Reworking a nanobody against a histidine phosphatase family protein

The target is a histidine phosphatase family protein from Pseudomonadota, and the sequence shown may be one domain of it. Enzymes of this family are named for a histidine that carries the phosphate during catalysis. The binder is a nanobody, and both chains are numbered sequentially from their first residue. Every structure and every outcome below is computed by a structure prediction model, and none has been tested by experiment.

Target sequence: MTGILFLRHGPTDWNAEGRVQGQTDVPLNDAGRRSVRTWRLPHYAADWEWHASPLQRAVETAVLLGADPAHLKLDDRLKEIDWGDWEGAILKKLRAEQGETLRRIEARGLDMAPPNGESPRQLTERLAGWLAEAAARRRDICTVCHAGVLRGAYTLATGWDMRRAAPLERGHAWAHLYTLAEDGALTPEALNIRLAASEPPSGYDR
Starting nanobody: EVQLVESGGGLVQAGGSLRLSCVASGITISSSFNAWYRQPPGNERDWVATILPGGTIYADSVKGRFTVSRDNAKNTLYLQMNSLEPEDTATYYCWDQKVQIWGQGTLVTVSS

Computed backbone of the complex, before any changes:
Amino acid sequence: MTGILFLRHGPTDWNAEGRVQGQTDVPLNDAGRRSVRTWRLPHYAADWEWHASPLQRAVETAVLLGADPAHLKLDDRLKEIDWGDWEGAILKKLRAEQGETLRRIEARGLDMAPPNGESPRQLTERLAGWLAEAAARRRDICTVCHAGVLRGAYTLATGWDMRRAAPLERGHAWAHLYTLAEDGALTPEALNIRLAASEPPSGYDR
Amino acid sequence: EVQLVESGGGLVQAGGSLRLSCVASGITISSSFNAWYRQPPGNERDWVATILPGGTIYADSVKGRFTVSRDNAKNTLYLQMNSLEPEDTATYYCWDQKVQIWGQGTLVTVSS
Repeated sequence: MTGILFLRHGPTDWNAEGRVQGQTDVPLNDAGRRSVRTWRLPHYAADWEWHASPLQRAVETAVLLGADPAHLKLDDRLKEIDWGDWEGAILKKLRAEQGETLRRIEARGLDMAPPNGESPRQLTERLAGWLAEAAARRRDICTVCHAGVLRGAYTLATGWDMRRAAPLERGHAWAHLYTLAEDGALTPEALNIRLAASEPPSGYDR
Repeated sequence: EVQLVESGGGLVQAGGSLRLSCVASGITISSSFNAWYRQPPGNERDWVATILPGGTIYADSVKGRFTVSRDNAKNTLYLQMNSLEPEDTATYYCWDQKVQIWGQGTLVTVSS
């Protein structure tokens, strides 16, 4: 049994603009870098092994938090959900133009998928594969990733179907601790850990 | 063959400046993230700075004095070092994440 801490990358311009990011390689903005520099990991995670999504917003967040780039482990399975044709779109505009269609897609929970994208179920499958490999290392792990991956980890740990609200903070400056079993299974240990001393209210981010 | 070759090291007085170069061959540095490290004599390697396509990050000990830049046309990474102090004395290495290789290093000596 080892510990695994999940946290989301810092803010980007596309977060501020309400644009769907997915696997588009959007960098942190200056406000995001300043925000991440104020974050404090739990003391127990200070020497944990660093993993991250290879998307630069996650890599930069990890390095700003103290990860040594030469020892930072990157894996494509930690990338954000592929939002396909919706990437770059302003979410409010997309909802206004496709409200009924989008609502029906979202009602599918784990099986919702944008055109030419992936479903949360597909994300949980690649995440589970990574967790099995990570567990074999028998190291405590700190992982910088994305909102979709946080939702995926919670799904794997609890059986959440994404059809109801979950008590999971997915915004910036939150971290989530799980116990990682030798077979890769997750058990929630401490969710919704605050990384910043004060934070503005986070909107619902996707 | 994939190589990173550092150059530009030498002896400089405290308060001085020096510019290091890291020329890459066999890989394209613009599609990767790169870092500068340094190893002071008799000590462990320390991280200095990281460059990503979207920005740069510096260790606290060099922030405001050192600047990393990249010339994509020359496939070259630079480290501009200003206001040098004796504790900056080290062998400086560049590193590429994509192929996870190091250069051979260039020695910088800062005299008091």

The site mixes oily and polar surface. The target's V59, V63 and L64 lie on a helix beside E60 and Q56, with L74 on a strand and P69 and A70 in a loop. In the starting model, the binder's F33 (CDR1) sits against V59 and L74. From CDR2, L52 covers V59 and E60, P53 meets Q56, G54 bonds through its backbone to R33 and Q56, and I57 rests on E60, V63 and L64. In CDR3, W95 covers P69 and A70 while Q97 lies on L74. Framework residues help too: Y37 bonds to D68 and to the backbone of A70, W47 covers V63 and P69, and W102 meets A70. One flaw is visible, the binder's K63 close to the target's R37, both positive.

Each variant below is built on the best design so far.

1. Would I57K in CDR2, with W95V and Q97L in CDR3, tighten or loosen the grip on the target? Result: Loosen it, by a large predicted margin. The model no longer places the binder with confidence, so only the old contacts can guide us. I57 covered E60, V63 and L64, W95 covered P69 and A70, and Q97 touched L74. Valine is much smaller than tryptophan, which probably leaves the loop at P69 and A70 poorly covered, but the three changes can't be separated. The starting design stands.

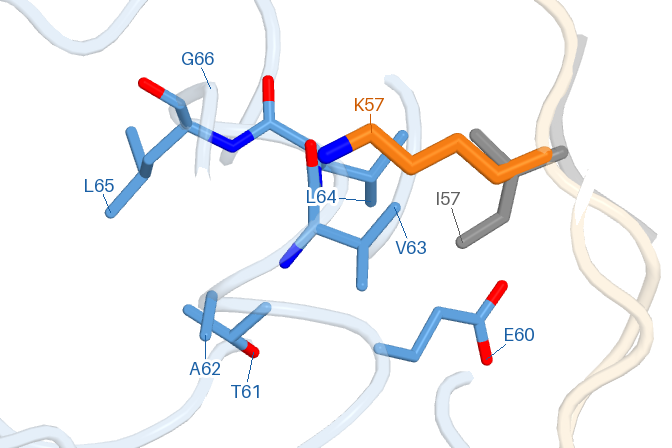
Close-up of I57K laid onto the earlier design's pose, old side chain gray, new one orange, and target residues including E60, V63 and L64 in blue. Each close-up shows one of several predicted models, with close polar atoms joined by dashes; the text goes by what most predictions agree on, which may be fewer bonds.

2. I would be grateful to learn whether the variant with L52Y and P53K, neighbors in CDR2, is expected to keep, gain or lose binding to the target. Result: Likely to lose binding, and heavily. L52 had been resting on V59 and E60, and P53 on Q56. Again the model finds no placement it trusts. The old contacts don't explain so large a drop, and the pair was tried together, so neither change can be blamed. The starting design stays.

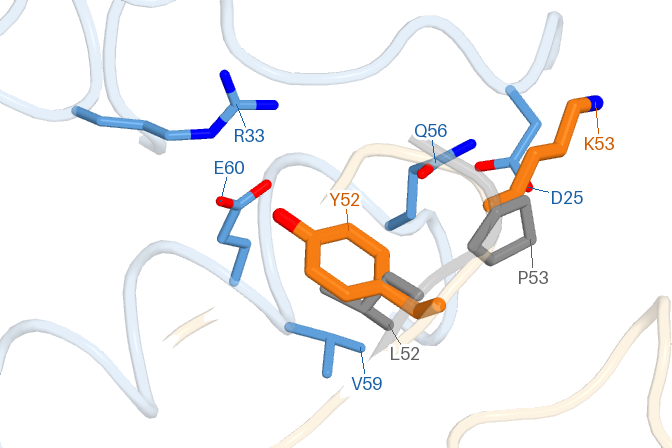
Close-up of L52Y and P53K laid onto the earlier design's pose, with the target's D25, R33, Q56, V59 and E60.

3. Does the variant with L52I and I57L, both in CDR2, enhance binding of the binder to the target? Result: No, it is predicted to reduce binding by a wide margin. These are swaps between oily side chains of equal size, on residues that covered V59 and E60 (L52) and E60, V63 and L64 (I57). No reliable pose survives. Perhaps the branching of the side chains matters in this close packing, though the contacts can't show it. Nothing is carried forward.

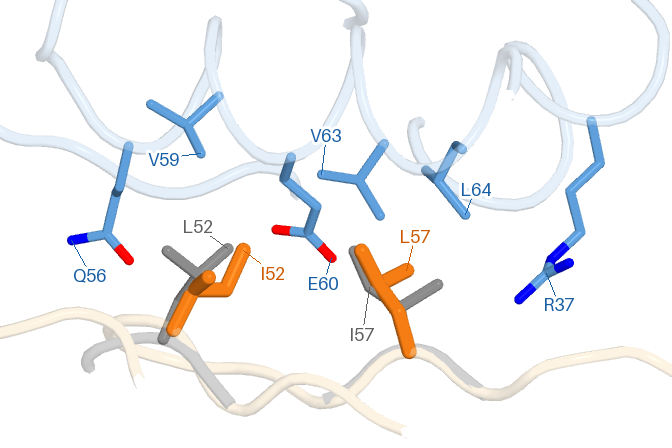
Close-up of L52I and I57L laid onto the earlier design's pose, with the target's Q56, V59, E60, V63 and L64 among the residues drawn.

4. Give me a call on T50H in CDR2 with W95F and Q97F in CDR3: keep, cut, or indifferent? Result: Indifferent; predicted binding is flat. The binder shifts its pose. H50 now covers V63 and P69, which T50 only grazed, but W47 gives up those same two residues. F95 holds P69 and A70 as W95 did, and F97 moves from L74 to P69. Gains and losses seem to cancel, with one aromatic group standing in for another. The starting design remains the one to beat.

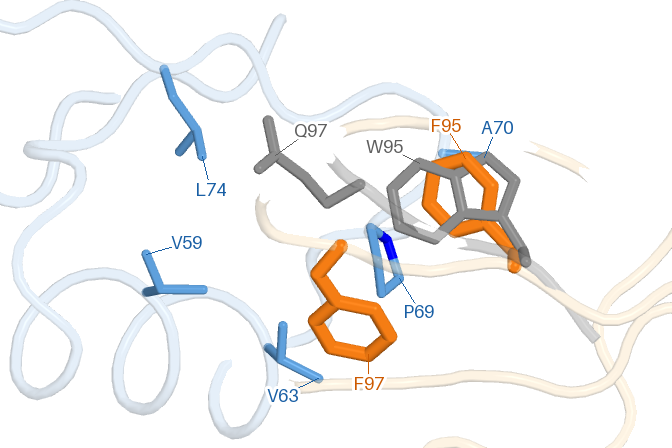
Close-up of W95F and Q97F, with the target's V59, V63, P69, A70 and L74.

5. In what direction, if any, would G54T and I57E, both in CDR2, move binding to the target? Result: Downward, and far, by the model's estimate. G54 had offered backbone bonds to R33 and Q56, and I57 had covered E60, V63 and L64. With no dependable pose, the new contacts are unknown. A likely contributor is charge: E57 would put a negative group beside the target's own E60. The role of G54T stays open, and neither change is kept.

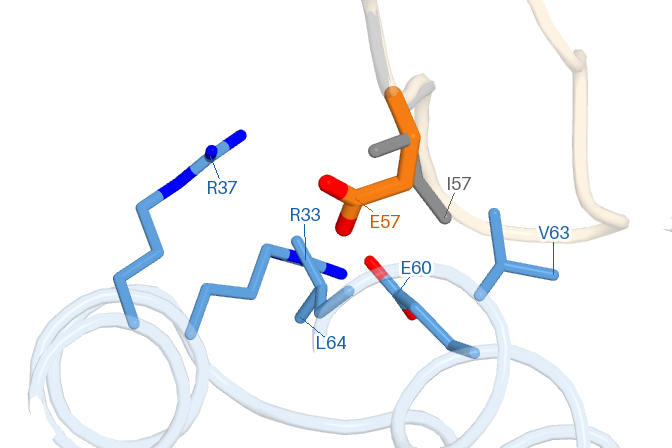
Close-up of I57E laid onto the earlier design's pose, with the target's R33, R37, E60, V63 and L64.

6. Classify the effect of G54S, a lone change in CDR2, on binding to the target as increased, decreased, or unchanged. Result: Decreased, strongly, in the prediction. Here one small change carries the whole loss. G54 bonded to R33 and Q56 through its backbone, which serine also has, yet the model loses confidence in the pose. The contacts don't say why. Glycine stays at 54.

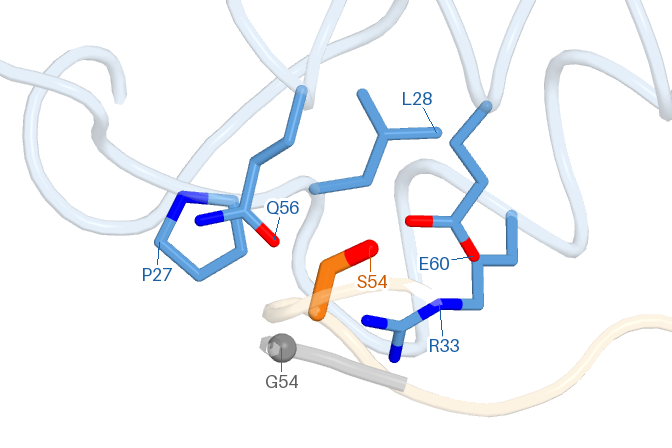
Close-up of G54S laid onto the earlier design's pose, with the target's P27, L28, R33, Q56 and E60.

7. Would P53K, G54T and G55T, three in a row in CDR2, tighten or loosen the grip on the target? Result: Tighten it, the model predicts, by a clear step. T54 keeps a backbone bond to Q56 and adds one from its side chain, while its bond to R33 is replaced by one from T55. K53 only grazes D25 and Q56, and L52 now reaches Q56 as well. The added hydroxyls probably suit this polar edge, though the three changes share the credit. All three are carried forward.

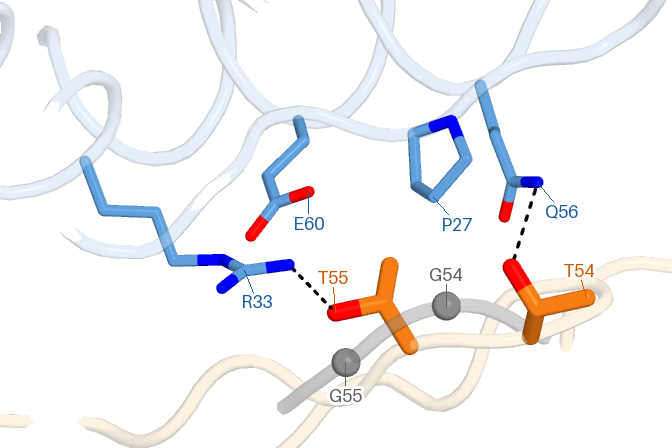
Close-up of G54T and G55T, with the target's P27, R33, Q56 and E60.

8. I would be grateful to learn whether the variant with I29L in CDR1 and L52Y in CDR2 is expected to keep, gain or lose binding to the target. Result: Likely to gain binding, clearly. Residue 29 has no steady contact before or after. Y52 keeps Q56 and V59, gives up E60, and adds P54, including a side-chain bond to its backbone. Nearby, K53 forms a salt bridge with D25, F33 gains P69 and L72, T55 loses R33 and Q97 loses L74. Tyrosine plausibly helps by being both aromatic and polar, but the pair was not separated. Both changes join the best design so far.

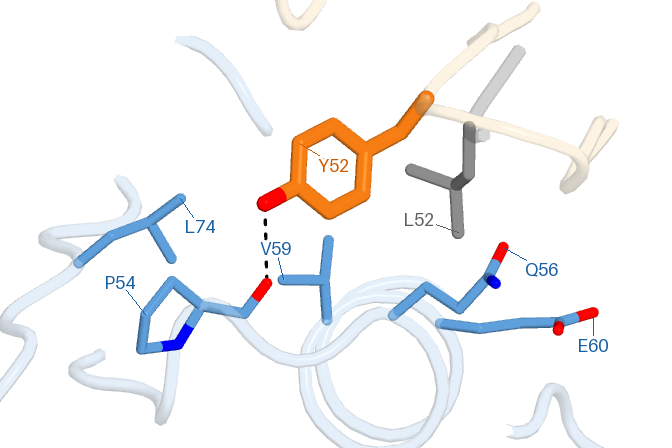
Close-up of L52Y, with the target's P54, Q56, V59, E60 and L74.

9. Does the variant with T50V and Y52E, both in CDR2, enhance binding of the binder to the target? Result: No, it is predicted to reduce binding severely. V50 does settle on P69, which T50 merely brushed. E52, however, keeps only Q56, dropping V59 and P54 along with the bond there. F33 also leaves L72, and T54 loses its backbone bond to Q56. A charged side chain is probably a poor replacement for an aromatic one against V59. T50 and Y52 stay.

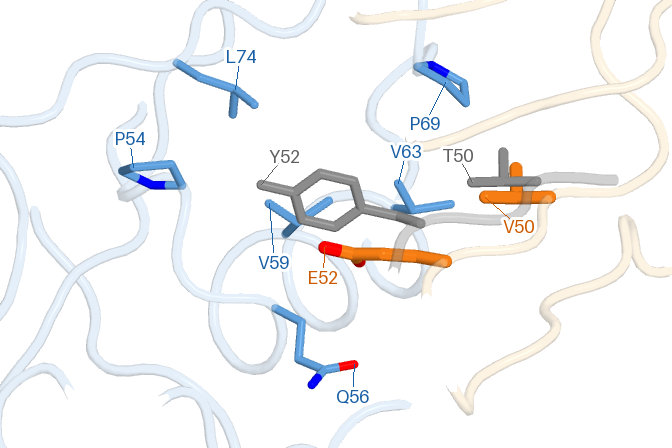
Close-up of T50V and Y52E, with the target's P54, Q56, V59, V63, P69 and L74.

10. Give me a call on Q97N and V99A, both in CDR3: keep, cut, or indifferent? Result: Keep; predicted binding improves. Neither old residue had a steady contact in this design. N97 now lightly touches P69, L72 and L74, while A99 still touches nothing. Y37 gains A70, and F33 gives up L74. Asparagine's shorter side chain may fit this loop better, but the contacts are faint and the changes came together. Both are kept.

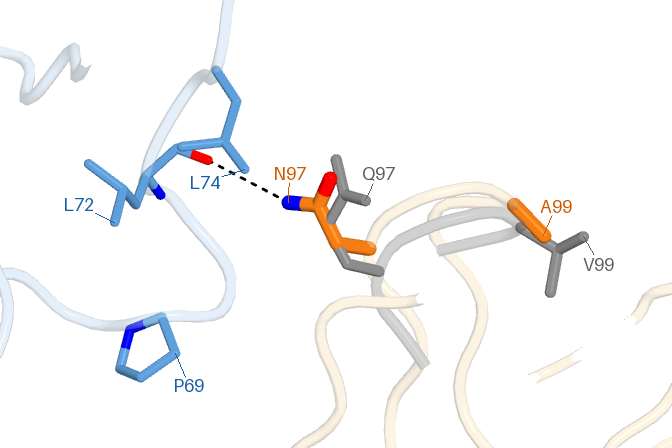
Close-up of Q97N and V99A, with the target's P69, L72 and L74.

11. In what direction, if any, would F33M in CDR1, T56A in CDR2 and N97V in CDR3 move binding to the target? Result: Downward, by a large predicted amount. M33 holds only P69, where F33 also covered V59 and L72. V97 touches P69 alone, and A56 brushes E60 just as T56 did. Y37 loses A70 and W95 loses P69. The lost coverage of the oily patch probably matters, though no single change can be blamed. The best design so far is unchanged.

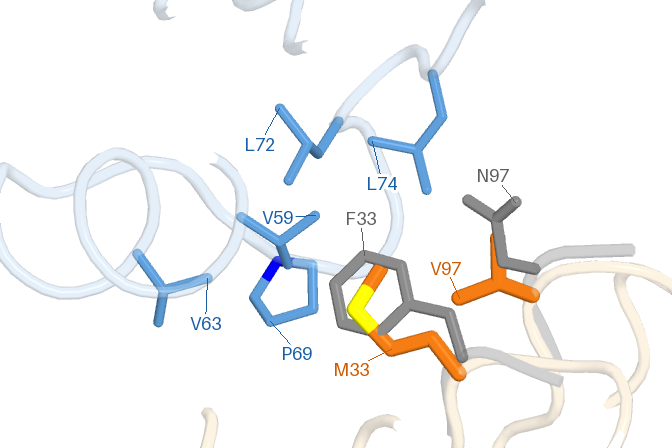
Close-up of F33M and N97V, with the target's V59, V63, P69, L72 and L74.

12. Classify the effect of F33E, alone in CDR1, on binding to the target as increased, decreased, or unchanged. Result: Decreased, and greatly, according to the model. F33 had been covering V59, P69 and L72, all of them oily. With glutamate there, no trustworthy pose remains. The likely reason is that a negative charge gains nothing from such neighbors and pays to leave water. F33 stays.

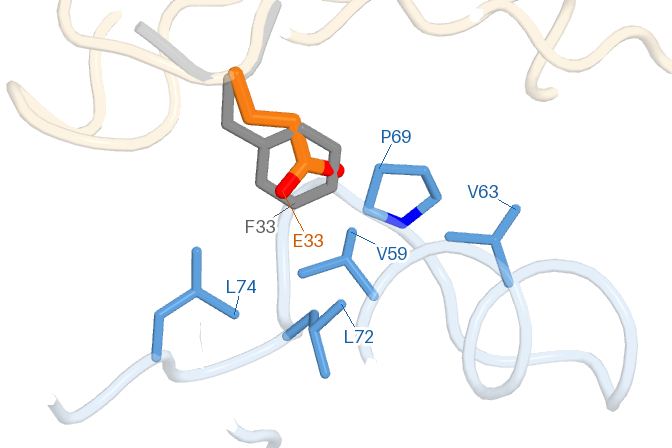
Close-up of F33E laid onto the earlier design's pose, with the target's V59, V63, P69, L72 and L74.

13. Would F33L, again a lone change in CDR1, tighten or loosen the grip on the target? Result: Tighten it, plainly, in the prediction. L33 keeps V59 but lets go of P69 and L72, and W95 loses P69. In return, the side chain of N97 now bonds to the backbone of P69. One reading is that the smaller leucine stays oily while leaving room for N97 to settle. L33 is carried forward.

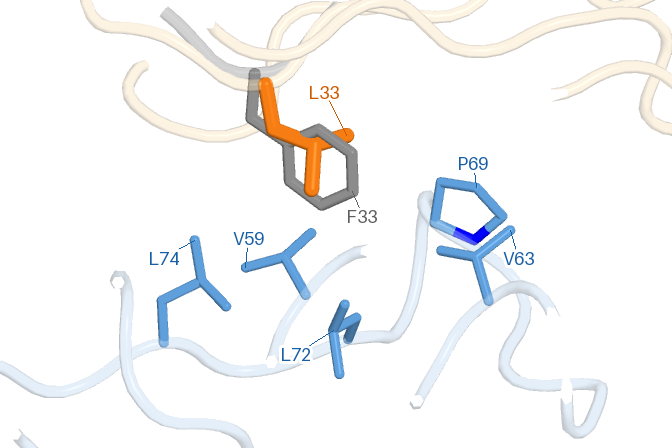
Close-up of F33L, with the target's V59, V63, P69, L72 and L74.

14. I would be grateful to learn whether the variant with L33V in CDR1 and T56D in CDR2 is expected to keep, gain or lose binding to the target. Result: Likely to lose binding, by a plain margin. V33 only grazes V59 and L74, where L33 sat firmly on V59. D56 has no steady contact, T56 having lightly touched E60. K53 also loses its side-chain bond to the backbone of P54. Valine is probably too short to cover V59 well, but T56D may share the blame. Neither is kept.

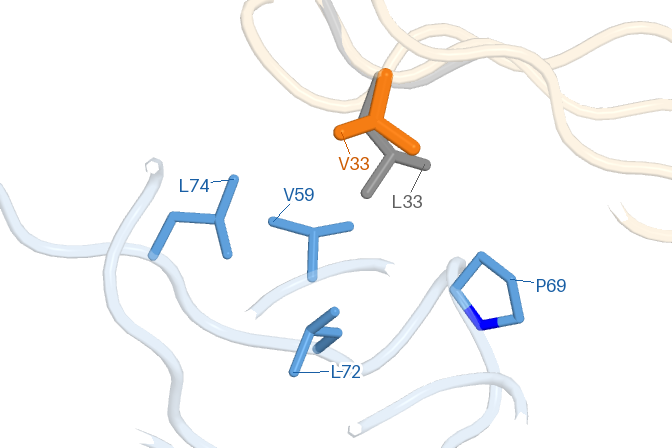
Close-up of L33V, with the target's V59, P69, L72 and L74.

15. Does the variant with Y52E in CDR2 and N97G in CDR3 enhance binding of the binder to the target? Result: No, it is predicted to reduce binding drastically. Y52 had covered P54, Q56 and V59 and bonded to the backbone of P54, while the side chain of N97 bonded to the backbones of P69 and L72. The model has no confident replacement for either set. Glycine has no side chain to make such bonds, which probably hurts, though Y52E was changed too. Y52 and N97 remain.

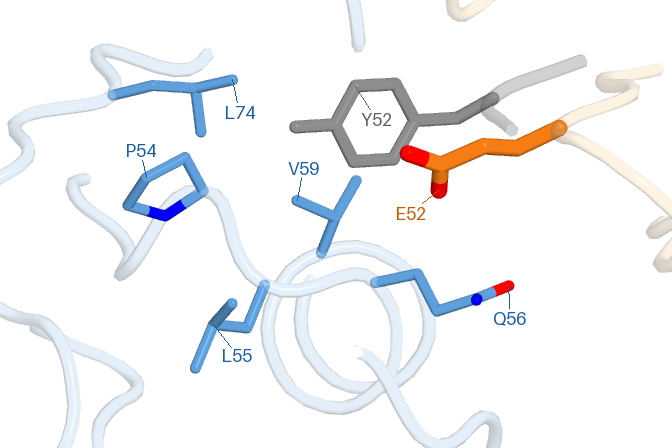
Close-up of Y52E, with the target's P54, L55, Q56, V59 and L74.

16. Give me a call on T54S in CDR2 and N97H in CDR3: keep, cut, or indifferent? Result: Indifferent; predicted binding is flat. S54 makes the same two kinds of bond to Q56 as T54, as its matching hydroxyl would suggest. H97 keeps its bond to the backbone of L72, loses the one to P69, and rests on L74. Elsewhere, the binder's D60 gains a salt bridge with R37. With no predicted gain, neither change is adopted.

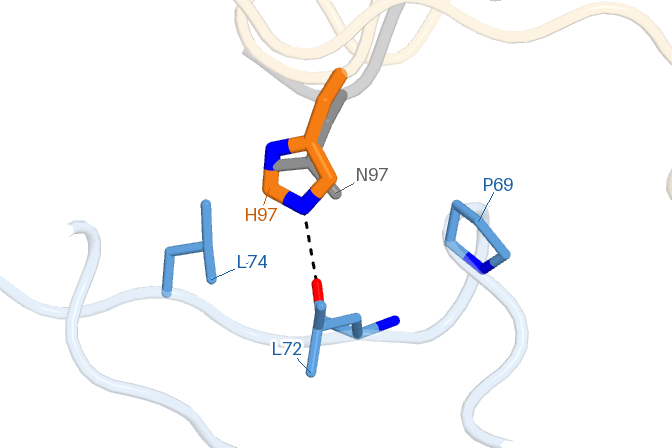
Close-up of N97H, with the target's P69, L72 and L74.

The overall best is therefore the design that took on F33L. It is predicted to bind far better than the start, with a confident interface, and carries I29L, F33L, L52Y, P53K, G54T, G55T, Q97N and V99A.

Final nanobody: EVQLVESGGGLVQAGGSLRLSCVASGITLSSSLNAWYRQPPGNERDWVATIYKTTTIYADSVKGRFTVSRDNAKNTLYLQMNSLEPEDTATYYCWDNKAQIWGQGTLVTVSS

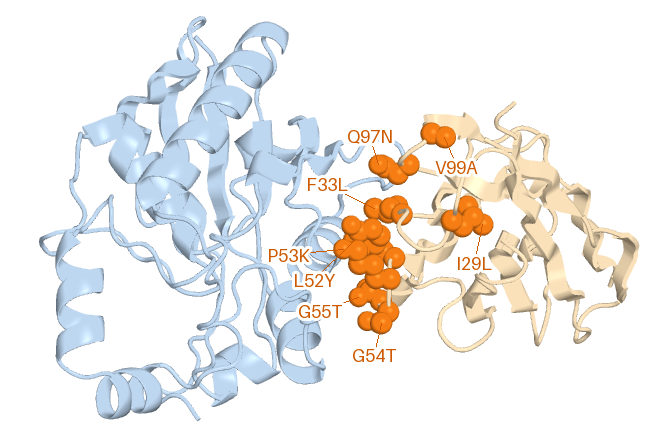
The whole final complex, target pale blue and binder pale orange, with the side chains that differ from the start shown as orange spheres.

What does this target want from a binder? The predictions favor an oily, mid-sized side chain at 33, facing V59. Leucine does better than phenylalanine there, glutamate fails badly on its own, and methionine and valine lost in company with other changes. At 52 they favor tyrosine, which reaches P54, Q56 and V59; glutamate there lost heavily both times, each time with a partner.

Residues 53 to 55 work as a group in the final model. K53 pairs with D25, and T54 and T55 both bond to Q56. Context matters: serine at 54 was costly among the original neighbors but harmless, alongside N97H, among the new ones. L52Y and P53K likewise failed together at first, yet both sit in the final design.

I57 covers E60 and V63, and is best left alone: lysine, leucine and glutamate all appeared in losing variants, though never by themselves. At 95, a large aromatic looks safest, since phenylalanine was tolerated in a mixed variant and valine appeared in a poor one. At 97, asparagine is favored for its bonds to the backbones of P69 and L72. Histidine passed without gain, while leucine, valine and glycine came in variants that lost.

Y37, W47 and W102 hold D68, V63, P69 and A70 between them and were never changed, so keeping them is the cautious choice. Avoid putting negative charge against the V59 patch or beside E60. The binder's K63, still close to the target's R37, is an untested place to look next.